User: Which surface of the Tox-REase-7 domain-containing protein from Tsukamurella spumae does this nanobody cover?

Target: MWLAASDLNPVMHSRSGRAGKTLAQIQRNNAAGLEGANWLARNQYPGAIVDKAKFEIPGLGGRRVDILTQNLTAIEVKTGETAYASVRDQVAKDAILNQGAVQGVRSVEWVFMKSVFTGKGGPDQALINALNAAGIPWKVI

Starting nanobody: QVQLQESGGGLVQAGGSLRLSCAVSGISVSLAFNYWYRQAPGKQRELVAIILLGNYEVYADSAKGRFTISRDNTKNTVYLQMDNLKPEDTAVYYCNAQYRKTDYWGQGTQVTVSS

The predicted pose of the binder on its target:
């Protein structure tokens, strides 16, 4: 008998699933991230560029932003729980973008979306502290 | 009033070392992102290093492996240790503190590396 190795319900103990990061969790998080950015742009930011705007940060390399609004706000969209340790390089690059020092970006915001699978999402406290120090507005939706 | 004052610059021979200091008053360095930038004559200002909250260090490619940013919260001071200096490192070095989108700048300290 064939069981689907899927994210169907939380009581199923799949042969491929474990606590922590599985390949399936990584893939779903990546897909949910782009879907979250597309949804946010469609619903809140008409005319925004999704997933295509890239900027060069001198000395640190490139940064592709999830959404670039017509007002030149770069929006980073995170789905699920986000730890500062996993995004420190993005925060460093976005702190520089948020200064308005790179042509084409005036400011940065971060949006955290709850996971469609766990109902959980948002930054850990260390990430909150870092975003606040950089003056990067953030919200959880 | 937030103020930043750099010190420790000077003339050094190639291959030598210098340690720059940035004394900060008016805010705690532990609550800010702290930067070192440099500007050579006729060139645009460029990033050298960042120290983020949690003491995470980020370096520009030109600085990796040779320069080290750090801070001492009890002295409210940010440092840049520069080793194996090269003539192309000659520049005015500026510290910057970013807190709540406001940038605070020092007046700069000259570093000159002779061959």
């Amino acid at each position: 008998m064939w069981l689907a190795a899927s994210d169907l319900n939380p009581v199923m103990h799949s042969r491929s699933g474990r606590a922590g990061k599985t390949l399936a969790q990584i893939q779903r998080n990546n897909a949910a991230g782009l879907e979250g950015a597309n949804w946010l742009a469609r619903n809140q930011y008409p005319g925004a560029i999704v997933d295509k705007a890239k900027f060069e940060i001198p000395g640190l390399g490139g940064r592709r932003v999830d959404i670039l609004t017509q007002n030149l706000t770069a929006i980073e969209v995170k789905t699920g729980e986000t730890a500062y340790a996993s995004v420190r390089d993005q925060v460093a690059k976005d702190a520089i973008l948020n200064q308005g020092a790179v042509q084409g970006v005036r400011s940065v915001e971060w949006v955290f979306m709850k996971s469609v699978f766990t109902g959980k999402g948002g930054p850990d406290q260390a990430l909150i502290n870092a975003l606040n120090a950089a003056g990067i507005p953030w919200k959880v939706i | 009033q937030v103020q930043l004052q750099e010190s420790g610059g000077g003339l050094v021979q190639a291959g030598g070392s210098l340690r720059l200091s940035c004394a900060v008053s008016g805010i705690s360095v532990s609550l800010a992102f702290n930067y070192w930038y440099r500007q050579a004559p006729g060139k645009q200002r460029e990033l050298v290093a960042i120290i983020l909250l949690g003491n995470y260090e980020v370096y520009a490619d030109s600085a990796k492996g040779r320069f080290t940013i750090s801070r001492d919260n009890t002295k409210n001071t940010v440092y840049l240790q520069m080793d194996n200096l090269k003539p192309e490192d000659t520049a005015v070095y500026y510290c910057n503190a970013q807190y709540r989108k406001t940038d605070y700048w020092g007046q700069g300290t000259q570093v000159t590396v002779s061959s």

Expert: It covers two helical stretches of the target, Y84 to Q99 and N129 to A134, plus a neighboring patch at G59 and L60. The surface mixes alanines and other nonpolar residues with polar ones. Numbering runs sequentially along each chain, without an antibody scheme. All structures and binding outcomes here are computed predictions, not laboratory measurements.

User: What does the mutation Q98R in the binder's CDR3 do?

Expert: It comes out far behind the starting design in the prediction. Binder Q98 hydrogen-bonds to target Q99 and the backbone of A134. Arginine is longer and charged and may not fit the same arrangement, but the variant has no reliable pose to check.

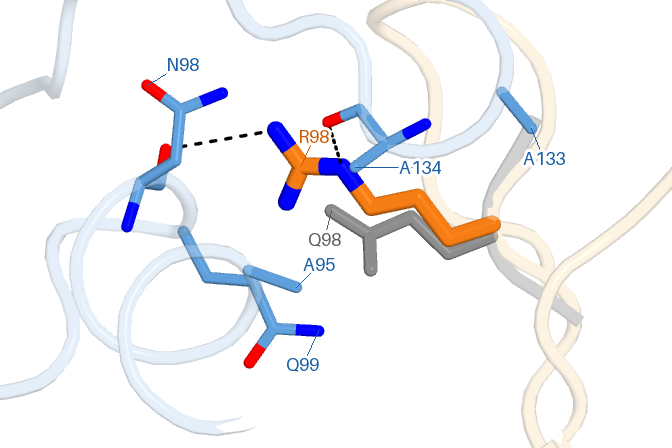
Q98R near target A95, Q99 and A134, with the old side chain gray, the new one orange and target residues blue. These views use one predicted model apiece and draw its polar contacts as dashes; only those that persist from model to model count as bonds in the text.

User: And L53P, in CDR2?

Expert: This ranks far higher and becomes the incumbent, the design to build on. Proline keeps the backbone hydrogen bond to target Y84 but gives up leucine's packing against N129 and A133, while binder Y35 gains contact with target I96. Proline restricts the backbone, so it may hold the loop in a suitable shape.

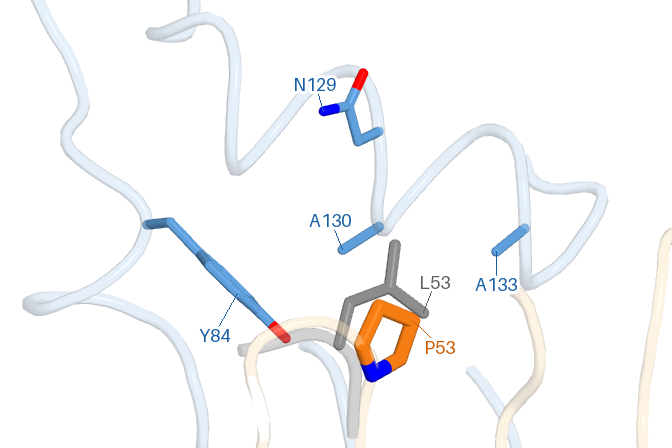
L53P beside target Y84, N129, A130 and A133.

User: What about Q98R, K101Y and D103N together in CDR3?

Expert: The calculation favors them, and all three join P53 in the incumbent. R98 rests against target Q99 without glutamine's hydrogen bonds, Y101 meets G135 where lysine met N98, and N103 only grazes Q99, which aspartate hydrogen-bonded. Binder D61 gains a backbone hydrogen bond to target G59 and binder Y99 reaches A133, though binder Y56 loses its bond to D89. No mutation can be credited alone, but the effect of Q98R apparently depends on its surroundings.

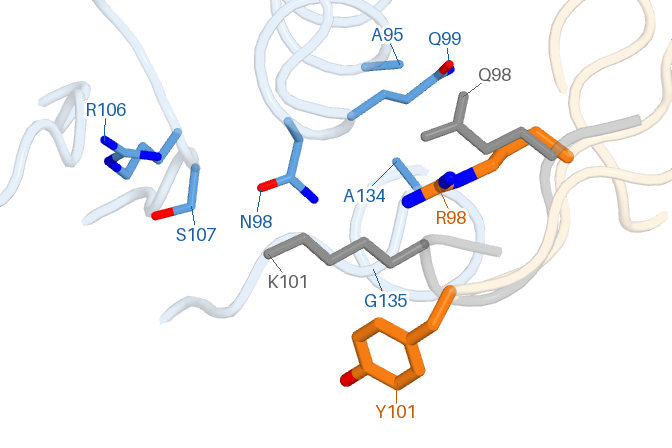
Q98R and K101Y near target N98, Q99 and G135.

User: How do V58D, R98K and R100Y fare?

Expert: The variant is a far poorer predicted binder, with no dependable pose. In the incumbent, V58 lies against target L60, R98 meets Q99, and R100 pairs its backbone with that of A133. Placing aspartate's charge against a leucine is a plausible cost, though either CDR3 mutation could contribute.

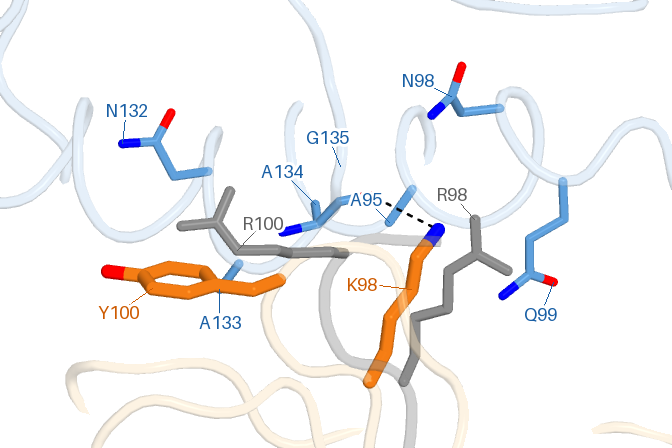
R98K and R100Y near target Q99, A133 and G135.

User: Suppose the binder takes L52K, P53F and R98N.

Expert: It ranks far lower, and its placement is uncertain. Binder L52 normally nestles against target Y84, V91 and A92, a nonpolar setting that probably suits lysine badly. The variant also gives up proline's constraint and arginine's reach toward Q99, so the cause stays open.

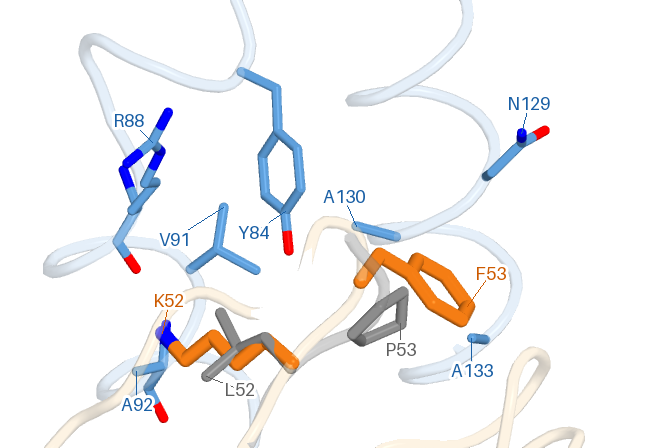
L52K and P53F laid onto the earlier design's pose, near target Y84, V91 and A92.

User: What happens with P53V and R98S?

Expert: The pair is strongly disfavored by the calculation. V53 keeps the backbone bond to target Y84, and S98 exchanges contact with Q99 for a hydrogen bond to the A133 backbone. Binder N103 gains a bond to target Q99, while binder Y99 leaves A133. These contacts do not explain so large a drop.

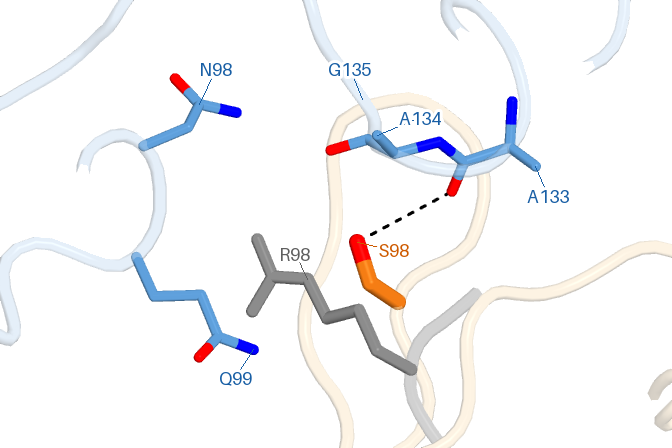
R98S near target Q99, A133 and A134.

User: And I50A with Y56N, both in CDR2?

Expert: They fall far behind in the prediction, and no trustworthy pose emerges. Binder I50 only brushes target L60, A92 and I96, whereas Y56 lies against Y84 and R88. Shrinking both side chains probably leaves this helix less well covered.

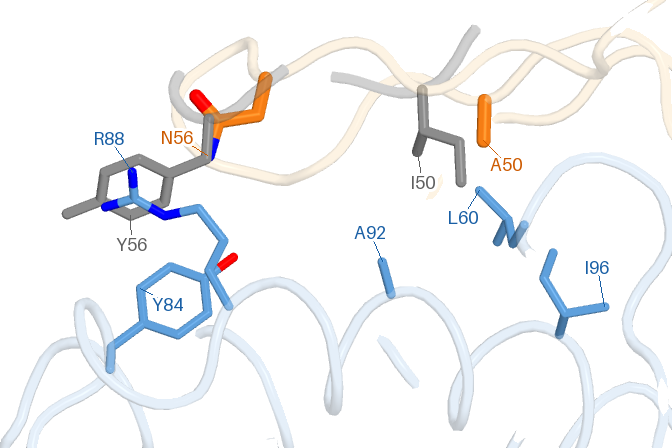
I50A and Y56N near target L60, Y84, R88, A92 and I96.

User: How does L31V with Y56T compare?

Expert: It ranks far below the incumbent. Position 31 in CDR1 skims target A133 with either side chain. T56 touches and hydrogen-bonds to R88 but loses tyrosine's contact with Y84. The missing ring is the likelier cause, since threonine offers much less surface, although the mutations are not separated.

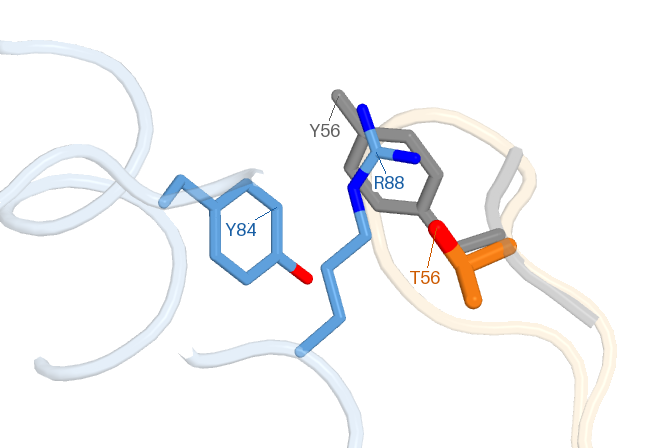
Y56T beside target Y84 and R88.

User: What do F33V in CDR1 and Y99H in CDR3 do?

Expert: They give a better predicted binder, and both enter the incumbent. V33 keeps target A133 and A134 but lets go of V91 and A95, and H99 only grazes A133, where tyrosine packed. Binder L47 and I50 now press on target I96, and P53 on A130, while R98 packs less against Q99. Smaller side chains may let the surrounding surface settle closer, though neither mutation is isolated.

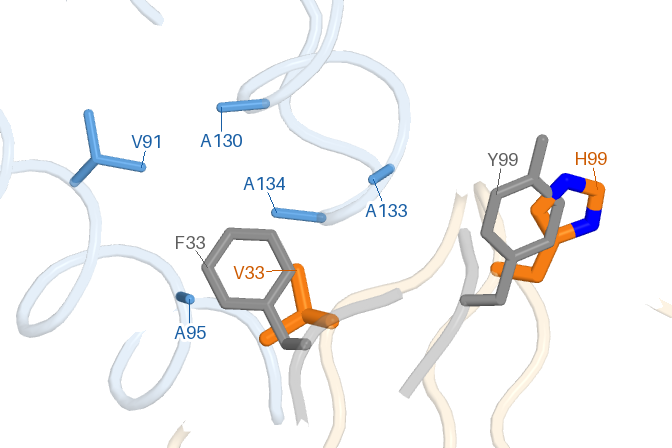
F33V and Y99H near target V91, A95, A130, A133 and A134.

User: What if V33F restores the phenylalanine, along with N55D and R98N?

Expert: That comes out far behind in the prediction. F33 regains its broad contact, but binder L47 loses target I96, L52 loses V91 and P53 loses A130, consistent with the ring holding other side chains away. N98 also lacks the hydrogen bond to target Q99 that R98 makes in this incumbent. Position 55 has no lasting contact either way.

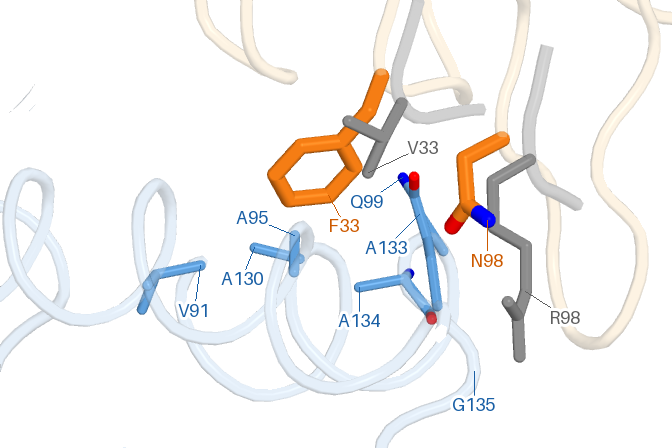
V33F and R98N near target V91, A95, Q99 and A134.

User: And Y101I on its own?

Expert: It ranks about level, so the incumbent keeps Y101. Tyrosine rests on target G135, which isoleucine hardly reaches. That loop contact seems to contribute little.

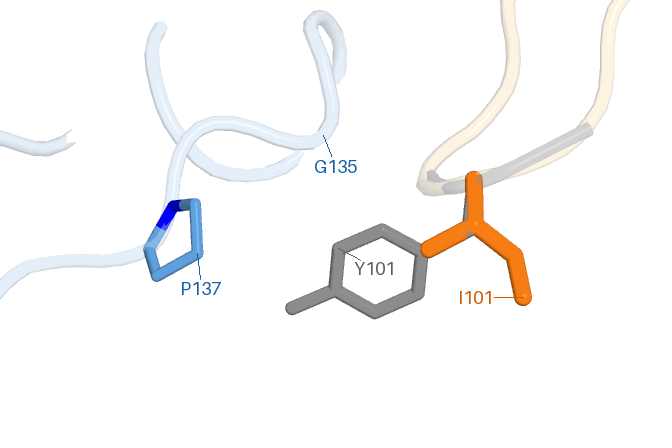
Y101I beside target G135 and P137.

User: What about P53F, Y56E and R98Y?

Expert: The calculation heavily disfavors them and finds no convincing pose. In the incumbent, P53 fits against target A130 and A133, Y56 lies along R88 and hydrogen-bonds to D89, and R98 spans Q99 and A134. Bulky rings could crowd the alanines, and glutamate could be repelled by D89, but these effects cannot be told apart.

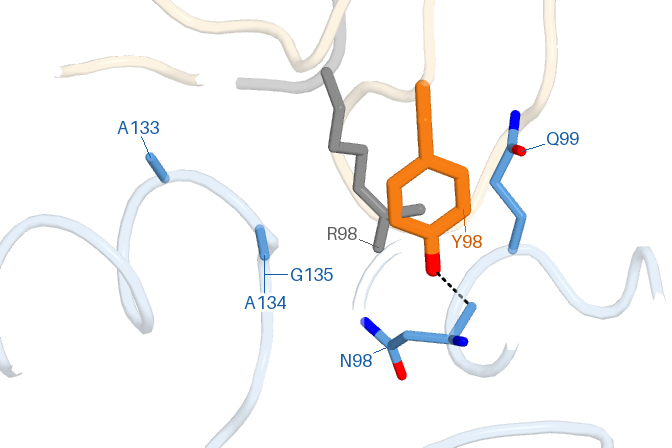
R98Y near target Q99, A134 and G135.

User: How do I50N, R98K and N103D turn out?

Expert: This is a much poorer predicted binder. Polar N50 loses isoleucine's close fit against target I96. K98 keeps A134 but not the hydrogen bond to Q99, while D103 bonds to Q99 as asparagine does. Binder Y35 loses its I96 contact and Q99 bond. New contacts from binder Y37 to Q99, Y56 to A92 and Y101 to P137 apparently fail to compensate.

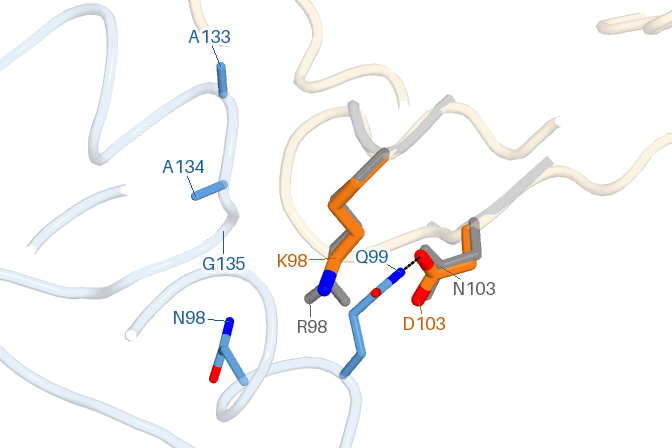
R98K and N103D near target N98, Q99 and A134.

User: And L52I, Y56Q and R98K?

Expert: They rank far lower, with no settled pose. Isoleucine branches closer to the backbone than L52 and may fit target V91 and A92 differently. Glutamine lacks the ring that lies on R88, and lysine has fewer hydrogen-bond donors than arginine to offer Q99. Any of these could matter.

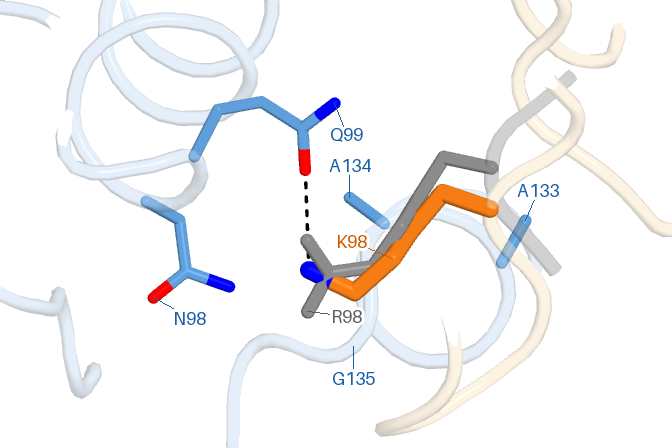
R98K near target Q99, A133 and A134.

User: What does Y56E do with R100Y?

Expert: The variant trails far behind in the prediction. E56 still touches target R88 but loses D89, so an opposite charge near the arginine seems not to replace tyrosine. Y100 keeps the backbone bonds to A133 and G135 and adds packing and a backbone bond with N132. Binder Y35 loses its bond to target Q99. The local losses point toward position 56, without clearing position 100.

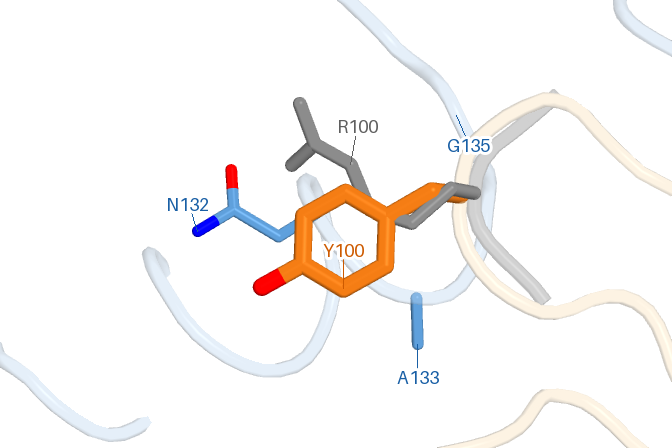
R100Y beside target N132, A133 and G135.

User: What about L31K alone?

Expert: The ranking is essentially unchanged, and the incumbent keeps L31. Both side chains scarcely reach target A133, so this position appears peripheral. That strengthens the suspicion that Y56T caused the drop when paired with L31V.

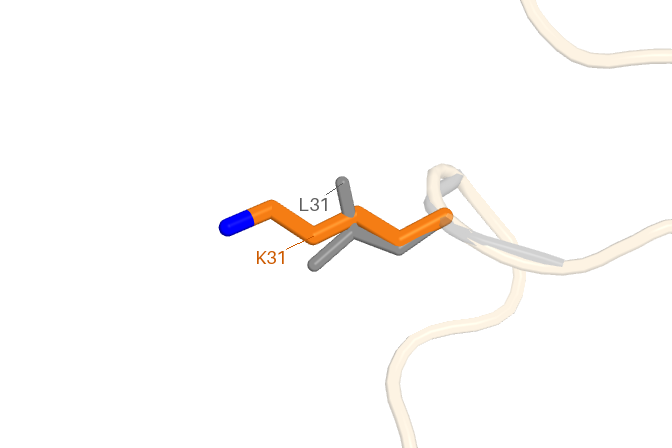
L31K, with no target residue close enough to be drawn.

User: And Y35Q, Y56E and R100W?

Expert: They are strongly disfavored by the calculation, and the pose is unreliable. Binder Y35, in CDR1, covers target I96 and hydrogen-bonds to Q99, a double role that glutamine may fill only partly. The variant also removes the Y56 ring and puts a bulky side chain where R100 pairs with the target backbone, so blame cannot be assigned.

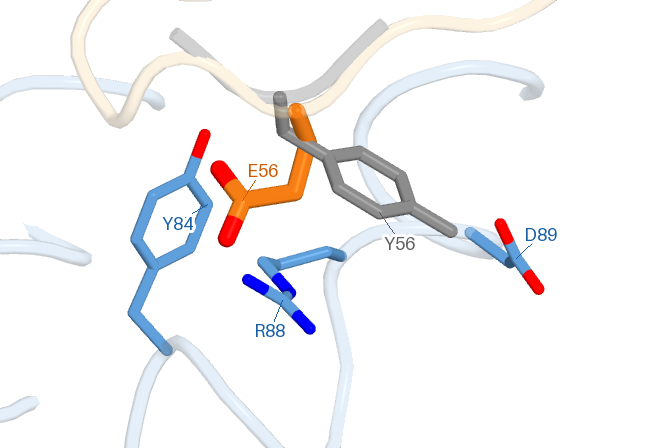
Y56E laid onto the earlier design's pose, near target Y84, R88 and D89.

User: Which design is best overall?

Expert: The incumbent carrying F33V, L53P, Q98R, Y99H, K101Y and D103N. It is a far better predicted binder than the start, with a confidently modelled interface.

Final nanobody: QVQLQESGGGLVQAGGSLRLSCAVSGISVSLAVNYWYRQAPGKQRELVAIILPGNYEVYADSAKGRFTISRDNTKNTVYLQMDNLKPEDTAVYYCNARHRYTNYWGQGTQVTVSS

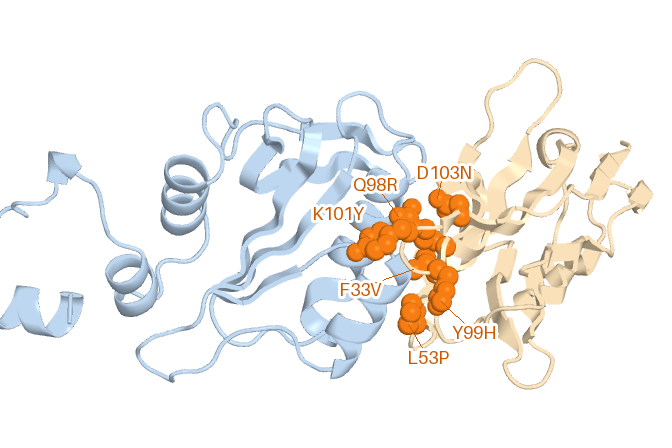
The whole final complex, with the target pale blue, the binder pale orange and side chains that differ from the start as orange spheres.

User: What does this target want from a binder?

Expert: The predictions favor nonpolar side chains over its nonpolar surface: binder L47, I50, L52 and V58 against target L60, V91, A92 and I96, and compact V33 and P53 against the alanine-rich helix. Proline at 53 is the only gain traced to a single mutation.

They also favor residues that both pack and hydrogen-bond: binder Y56 at target R88 and D89, Y35 at I96 and Q99, and R98 at Q99 and A134, with N103 also bonding to Q99. Arginine at 98 is favored only in context, as it ranks far lower when added alone to the start. Backbone hydrogen bonds from binder P53 to target Y84, D61 to G59, and R100 to A133 and G135 complete the interface. Binder positions 31 and 101 appear more tolerant.

The calculation disfavors variants that replace Y56 or the established R98, put polar or charged residues at 50, 52 or 58, or place aromatic rings at 53 or 100. Those mutations always come with others, so each is a caution about combinations and remains untested alone.